Side-chain swaps in a minibinder against a RimI-like acetylase

The starting design is an 83-residue minibinder that rests its second and third helices, a loop and its tail against a ribosomal protein S18 acetylase RimI-like enzyme from Bacillales.

Target: MNVKRTLDYVTVAKLNKRVHDQHEQMHPYIFKPYNYDEVKSTFKQLMQNENFLFLLIENEQESIGYAWIEFKYYPENTFMKGYRAVQVHQISISEEEKGKGYGSKLMKEIEQLAQKRNVDVIELDYWYGNDDASKFYEKHGFRNCRDFMMKDLKADVD

Starting design: PTLPEQMAWLKRQIRRMERELRKSPANGHYPSMKGDVRQAKKLYRELEANQGDPARAAELVADIRATVQIFFALLSGRRLNGL

A model of the two together, with the target as the first chain:
Amino acid sequence: MNVKRTLDYVTVAKLNKRVHDQHEQMHPYIFKPYNYDEVKSTFKQLMQNENFLFLLIENEQESIGYAWIEFKYYPENTFMKGYRAVQVHQISISEEEKGKGYGSKLMKEIEQLAQKRNVDVIELDYWYGNDDASKFYEKHGFRNCRDFMMKDLKADVD
Amino acid sequence: PTLPEQMAWLKRQIRRMERELRKSPANGHYPSMKGDVRQAKKLYRELEANQGDPARAAELVADIRATVQIFFALLSGRRLNGL
């Protein structure tokens, strides 16, 4: 296993397909079908931002998965303490390589980078109903802090 | 739409980005949003210099549109490509 920083938005866009399709399957009302050209253009520009970091995990033969993280700062306000965070936007591992420790290796690398930057927390959100994600993050010491909920007000009209 | 129409629209979006950035110093994404404004403005200058190259201009338009979309996704806090 080898983890490295990457600017290879072509490879990341291809690896994104699986996680995007999973989200679309779970939440088809929210997510659009995967569009490679649009996704590729988006990652191209995300990687131009110095405050985003993309990590690629490889085996001897191929790229297996990636992570996208962001360094964030929340200043103190009237109600809340300020803090520094690393946000994990995405972690994706190719389907055939799941369960082989690649996700855990990526998460450990993210934790090391966060410790080096001396942030207060690592934070993320994931889509409701994703039991694999829930188990993975709990295993890595994450705790739930809040719920984000929706009520659909548009109903069919007869 | 014509290239001049697309450029006018993109310029308006960049001005909107600048306004929203100034209103959002407490947003946790502020450093990233500032970077997106800088990138969009850089790409727009390149577009101005490359209007006579249709293939390059089209690429730059797409790149600026992507940068604008990233900024407003960060601003809204609506991260739809999450985990």

The binder's loop residue His29 meets target Glu70 and Lys72, and its second helix runs past target Asn49. Its third helix lays Ile70 against a target helix bearing Thr42, Gln45 and Leu46, while its tail ends with Leu83 on the target strand around Gln90. All the structures here, and every gain, loss or tie, are computed rather than measured. Each trial makes swaps in the working design, meaning the best binder so far.

Trial 1 puts asparagine in place of His29 and valine in place of Ile70, and is predicted to diminish binding sharply. His29 hydrogen-bonds to target Glu70 and Ile70 nestles against the target helix, but the variant cannot be placed reliably, so there are no new contacts to compare. Either shorter side chain could be responsible.

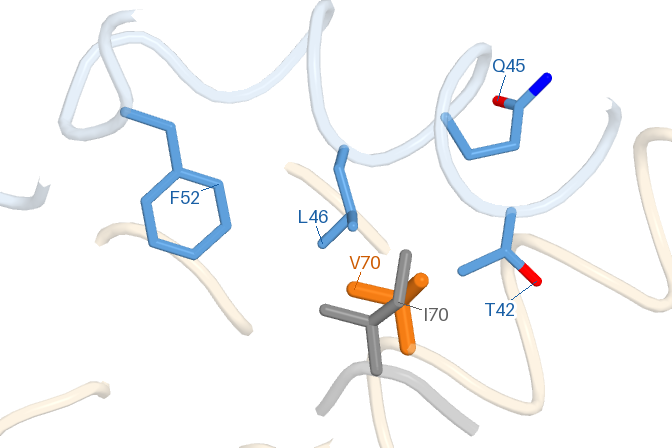
Valine (orange) in place of binder Ile70 (gray), with target Thr42, Gln45, Leu46 and Phe52 in blue. Throughout, dashed lines are the polar contacts of just the one model drawn; only those that persist from model to model count as bonds in the text.

Trial 2, with histidine in place of Leu43 and proline in place of Arg79, is predicted to boost binding. On the second helix, leucine only grazes target Gln45, whereas histidine hydrogen-bonds to target Gln48. In the tail, proline rests its ring on target Trp127, which arginine hardly reaches. Either contact could help, and both swaps enter the working design.

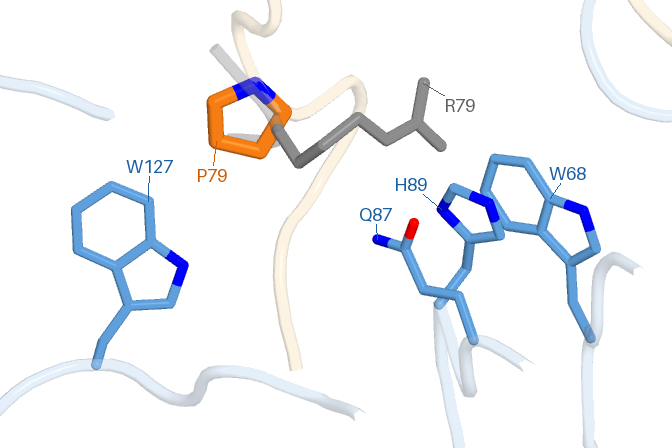
Proline in place of binder Arg79, with target Trp68, Gln87, His89 and Trp127.

Trial 3 uses alanine in place of Ser32, glutamate in place of Asp63 and arginine in place of Pro79. Predicted binding hardly moves. Alanine loses serine's hydrogen bond to target Glu70, and glutamate keeps the salt bridge to target Lys44 but not the hydrogen bond to Gln45. Arginine trades packing against target Trp127 for a salt bridge with Asp125, perhaps offsetting those losses. None is kept.

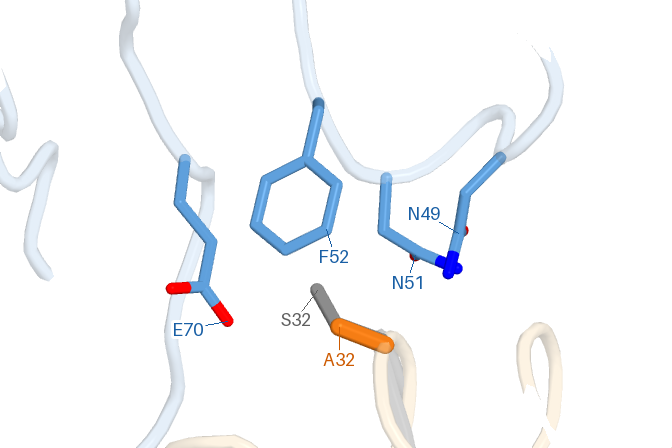
Alanine in place of binder Ser32, with target Asn49, Asn51, Phe52 and Glu70.

In trial 4, methionine in place of Leu83 leaves predicted binding about level. Leucine touches target Val88 through Ile91 and Leu124 through Tyr126, while methionine retains only Gln90. The contacts do not explain why this costs so little. Leucine stays.

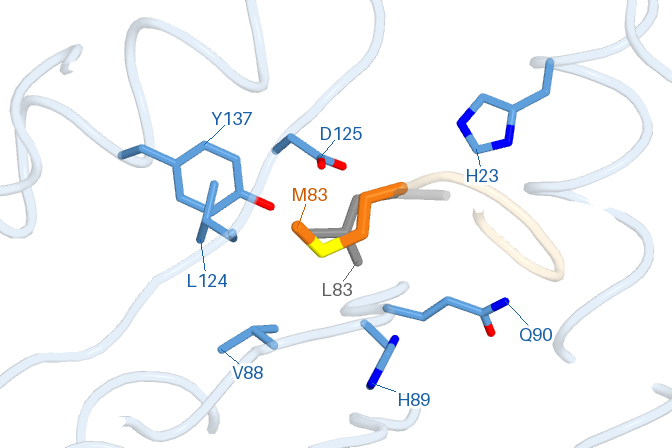
Methionine in place of binder Leu83, with target residues including Val88, Gln90 and Leu124.

Trial 5 puts glutamate in place of both His29 and Asp36, a pairing predicted to diminish binding greatly. Binder Glu36 preserves the hydrogen bond to target Asn49. Binder Glu29 forms a salt bridge with target Lys72, but sets a negative charge beside target Glu70, histidine's former hydrogen-bond partner. Repulsion is a plausible cause, though neither swap is tested alone, and both are dropped.

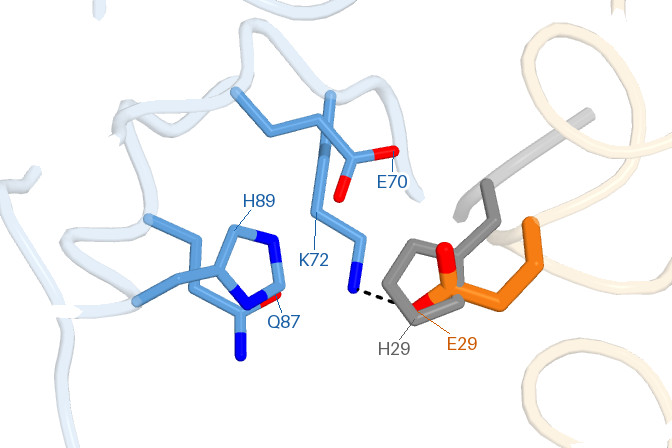
Glutamate in place of binder His29, with target Glu70, Lys72, Gln87 and His89.

Trial 6 tries asparagine in place of Leu83, which is predicted to boost binding. Leucine's side chain can only pack, whereas asparagine's amide hydrogen-bonds to the target backbone at Val88, His89, Ile91 and Asp125, and to target Tyr137. Its main chain also pairs with that of target Trp127. Satisfying these polar groups probably contributes, and Asn83 joins the working design.

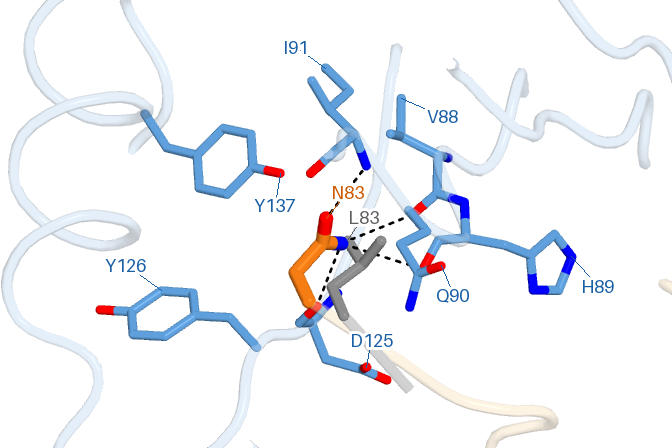
Asparagine in place of binder Leu83, with target residues including Val88, Ile91, Asp125 and Tyr137.

Trial 7 has glutamine in place of Asp36 and valine in place of Asn83, with essentially no predicted change in binding. Glutamine maintains the hydrogen bond to target Asn49. Valine gives up asparagine's polar network and leans on target His89, Gln90 and Tyr126. New hydrogen bonds elsewhere, such as binder His43 to target Gln45, may compensate, so the network appears replaceable. The working design stands.

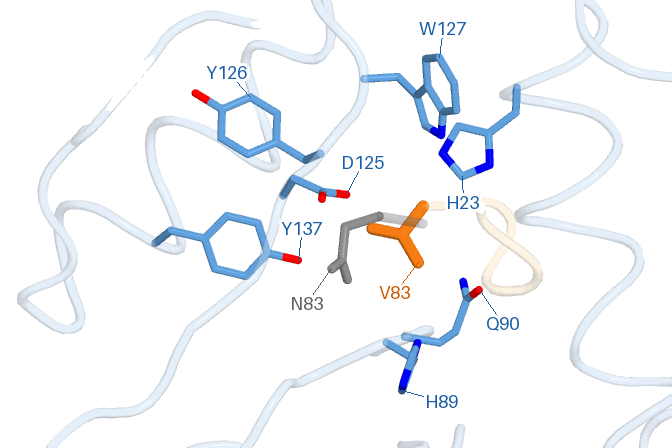
Valine in place of binder Asn83, with target residues including His89, Gln90 and Tyr126.

In trial 8, glutamine in place of Ile70 is predicted to diminish binding steeply. Glutamine still reaches target Gln45 and Leu46 but loses Thr42. Since this swap comes alone, the penalty belongs to it: a flexible, polar amide probably suits this patch less well than a branched hydrocarbon. Isoleucine stays.

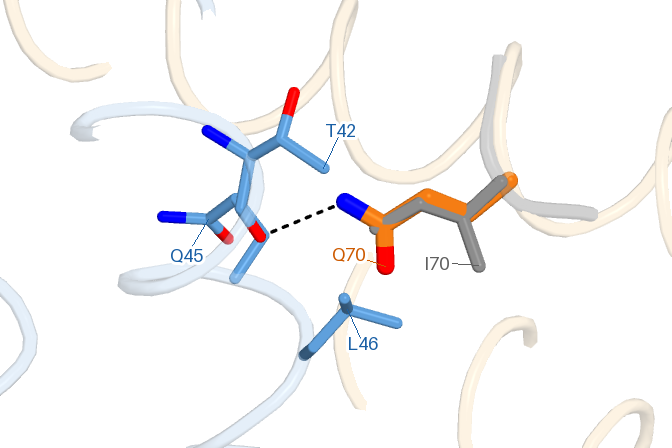
Glutamine in place of binder Ile70, with target Thr42, Gln45 and Leu46.

Trial 9 combines serine in place of Asn81 with leucine in place of Asn83, and is predicted to diminish binding. Serine keeps a hydrogen bond to target Gln90 but loses target His23, Trp68 and Trp127. Leucine again offers packing without side-chain hydrogen bonds. That agrees with trial 6, although serine's share is unknown, and neither is retained.

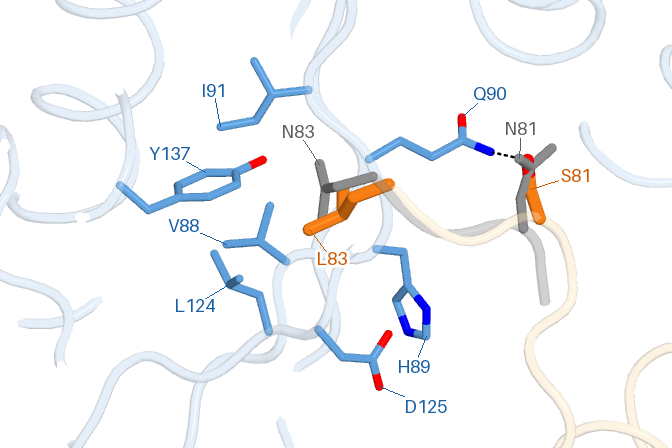
Leucine in place of binder Asn83 and serine in place of Asn81, with target residues including Val88, Gln90 and Asp125.

Trial 10 brings proline in place of Gly28 and leucine in place of Asp36. Together they are predicted to boost binding. Proline preserves the loop's main-chain hydrogen bond with target Tyr73, adds packing against target Lys72 and Tyr74, and may stiffen the loop. Leucine merely brushes target Asn49, suggesting that aspartate's hydrogen bond there is dispensable. Both are carried forward.

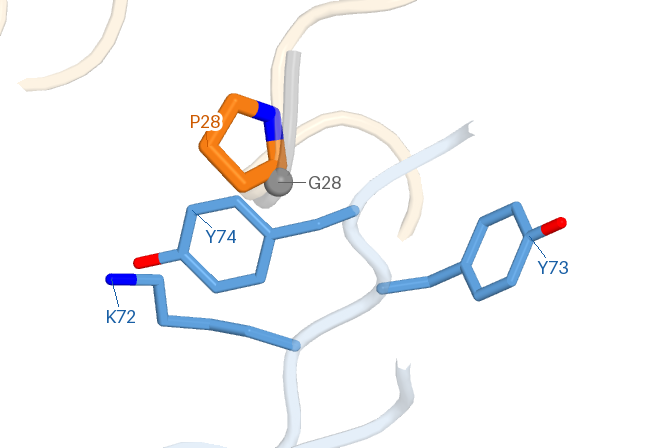
Proline in place of binder Gly28, with target Lys72, Tyr73 and Tyr74.

Trial 11 puts tyrosine in place of Pro28, histidine in place of Gly82 and tyrosine in place of Asn83. The set is predicted to diminish binding severely. Binder Tyr28 touches target Tyr74 but loses Lys72 and the main-chain bond to Tyr73. Binder His82 picks up target Phe31, while binder Tyr83 abandons asparagine's hydrogen bonds to lie against target Val19, His23 and Gln90. The rings may be too bulky for the earlier arrangement, and all are discarded.

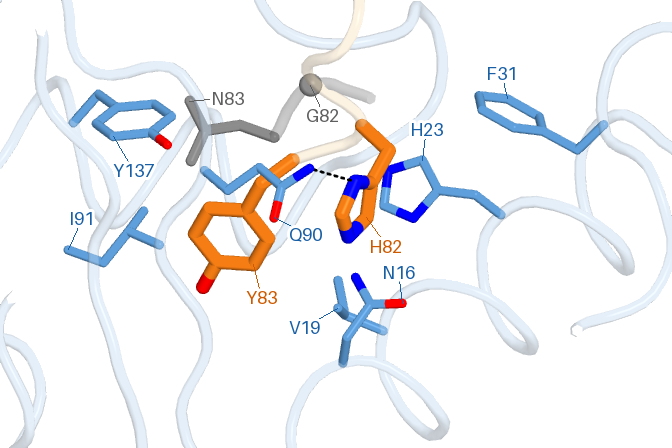
Tyrosine in place of binder Asn83 and histidine in place of Gly82, with target residues including Val19, His23, Phe31 and Gln90.

Trial 12, with glutamine in place of Pro31, isoleucine in place of Thr67 and glycine in place of Asn81, is predicted to boost binding. Binder position 31 only skims target Asn51 either way. Isoleucine replaces threonine's hydrogen bond to target Gln45 with packing. Glycine sheds contacts with target His23, Trp68 and Gln90 but keeps the backbone bond to Trp127. Better helix packing or a more pliable tail could account for the gain. All three enter the working design.

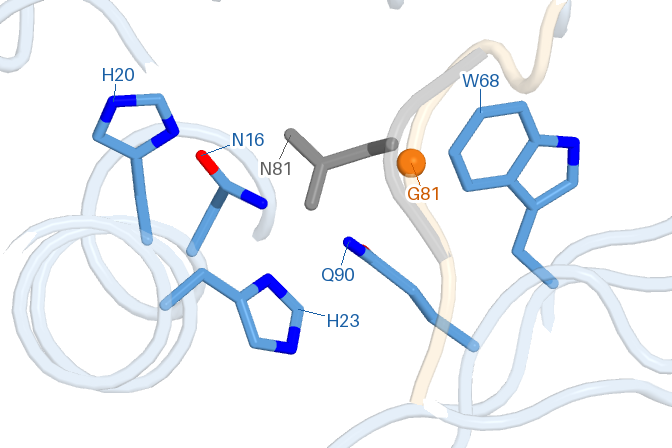
Glycine in place of binder Asn81, with target residues including His23, Trp68 and Gln90.

In trial 13, glutamate in place of Arg38 makes no appreciable difference to predicted binding. This second-helix arginine scarcely meets target Glu50, and glutamate finds no lasting partner, so the position is probably too peripheral for charge reversal to matter. Arginine remains.

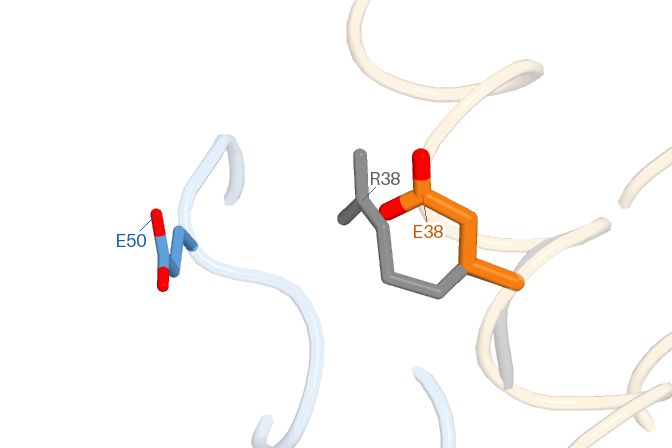
Glutamate in place of binder Arg38, with target Glu50.

Trial 14 tests leucine in place of Ala66, and predicted binding holds about steady. The larger side chain keeps target Ser41 and adds Gln45. Meanwhile, binder Asp63 loses its salt bridge to target Lys44 and binder Ile70 loses target Thr42, so the effects may cancel. Alanine stays.

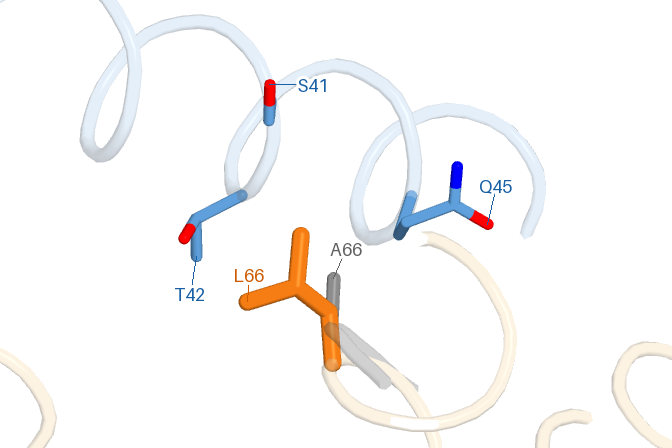
Leucine in place of binder Ala66, with target Ser41, Thr42 and Gln45.

Trial 15 pairs arginine in place of Gln69 with asparagine in place of Ile70, and is predicted to diminish binding heavily. Glutamine has no stable target partner, and arginine only grazes target Glu38 and Thr42. Asparagine keeps isoleucine's contact with target Leu46 but loses Thr42. Given trial 8, replacing isoleucine is the likelier cause. Neither swap is kept.

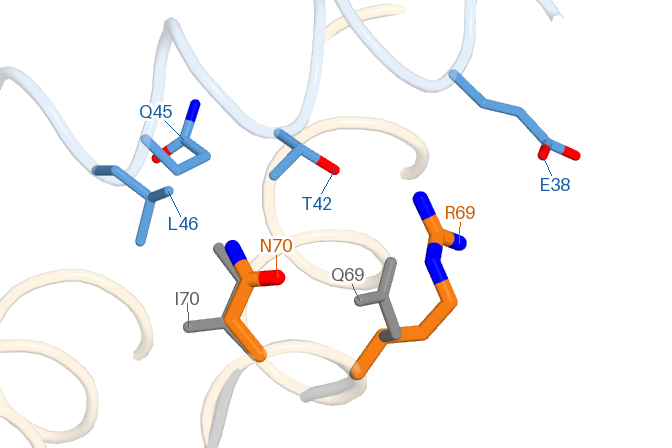
Asparagine in place of binder Ile70 and arginine in place of Gln69, with target Glu38, Thr42, Gln45 and Leu46.

Trial 16 uses arginine in place of Pro28, glutamine in place of Leu36 and threonine in place of Ile70. These are predicted to diminish binding by a wide margin. Arginine brings positive charge near target Lys72 and loses the main-chain bond with target Tyr73. Glutamine restores a hydrogen bond to target Asn49, while threonine holds target Leu46 but not Thr42. Repulsion and poorer packing may both contribute, and the working design is unchanged.

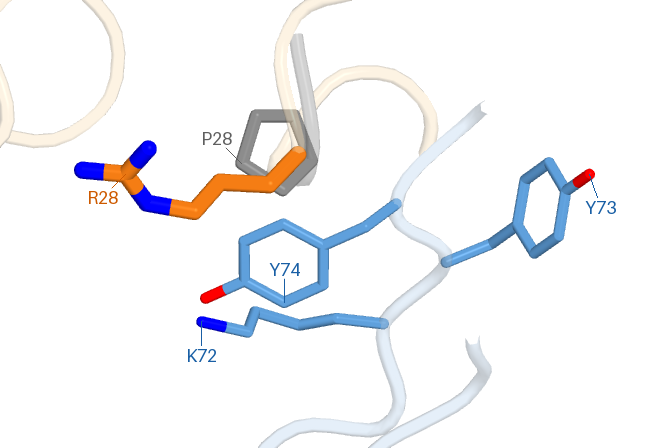
Arginine in place of binder Pro28, with target Lys72, Tyr73 and Tyr74.

The best design overall is the one from trial 12: PTLPEQMAWLKRQIRRMERELRKSPANPHYQSMKGLVRQAKKHYRELEANQGDPARAAELVADIRAIVQIFFALLSGRPLGGN

It differs from the start by carrying Pro28, Gln31, Leu36, His43, Ile67, Pro79, Gly81 and Asn83, which together are predicted to boost binding greatly.

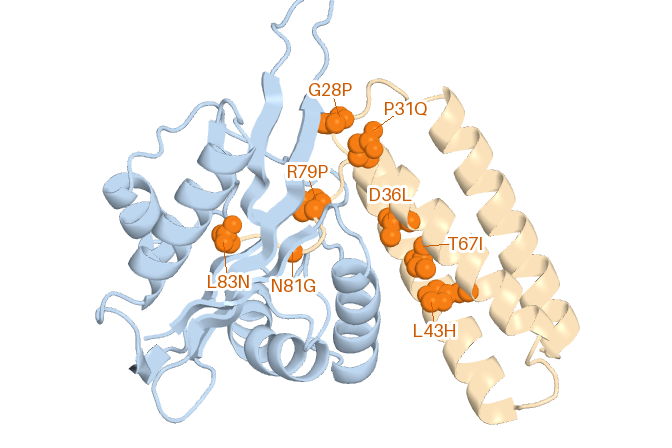
The final complex, with the target pale blue, the binder pale orange and side chains that differ from the start as orange spheres.

Against the target helix, the predictions favor isoleucine at binder position 70, flanked by acidic Glu59 and Asp63 facing target Lys44. Every variant replacing that isoleucine fares far worse, even one with valine, although only glutamine is tested alone. Shape and nonpolar character probably both matter, since losing target Thr42 is tolerated in trial 14. In the binder's loop, the predictions favor Pro28 and His29, with the main chain bonded to target Tyr73. On its second helix, Ser32, Gln39 and His43 supply hydrogen bonds, while positions 36 and 38 look more forgiving.

In the binder's tail, the favored arrangement has Pro79 on target Trp127, glycines at 81 and 82, and a compact residue at 83. Asparagine has the clearest support there, though a valine variant ties with it. The choices to avoid, judging mostly from combined swaps, are polar or smaller residues at binder position 70, bulky rings at the tail's tip, negative charge beside target Glu70 and positive charge beside target Lys72.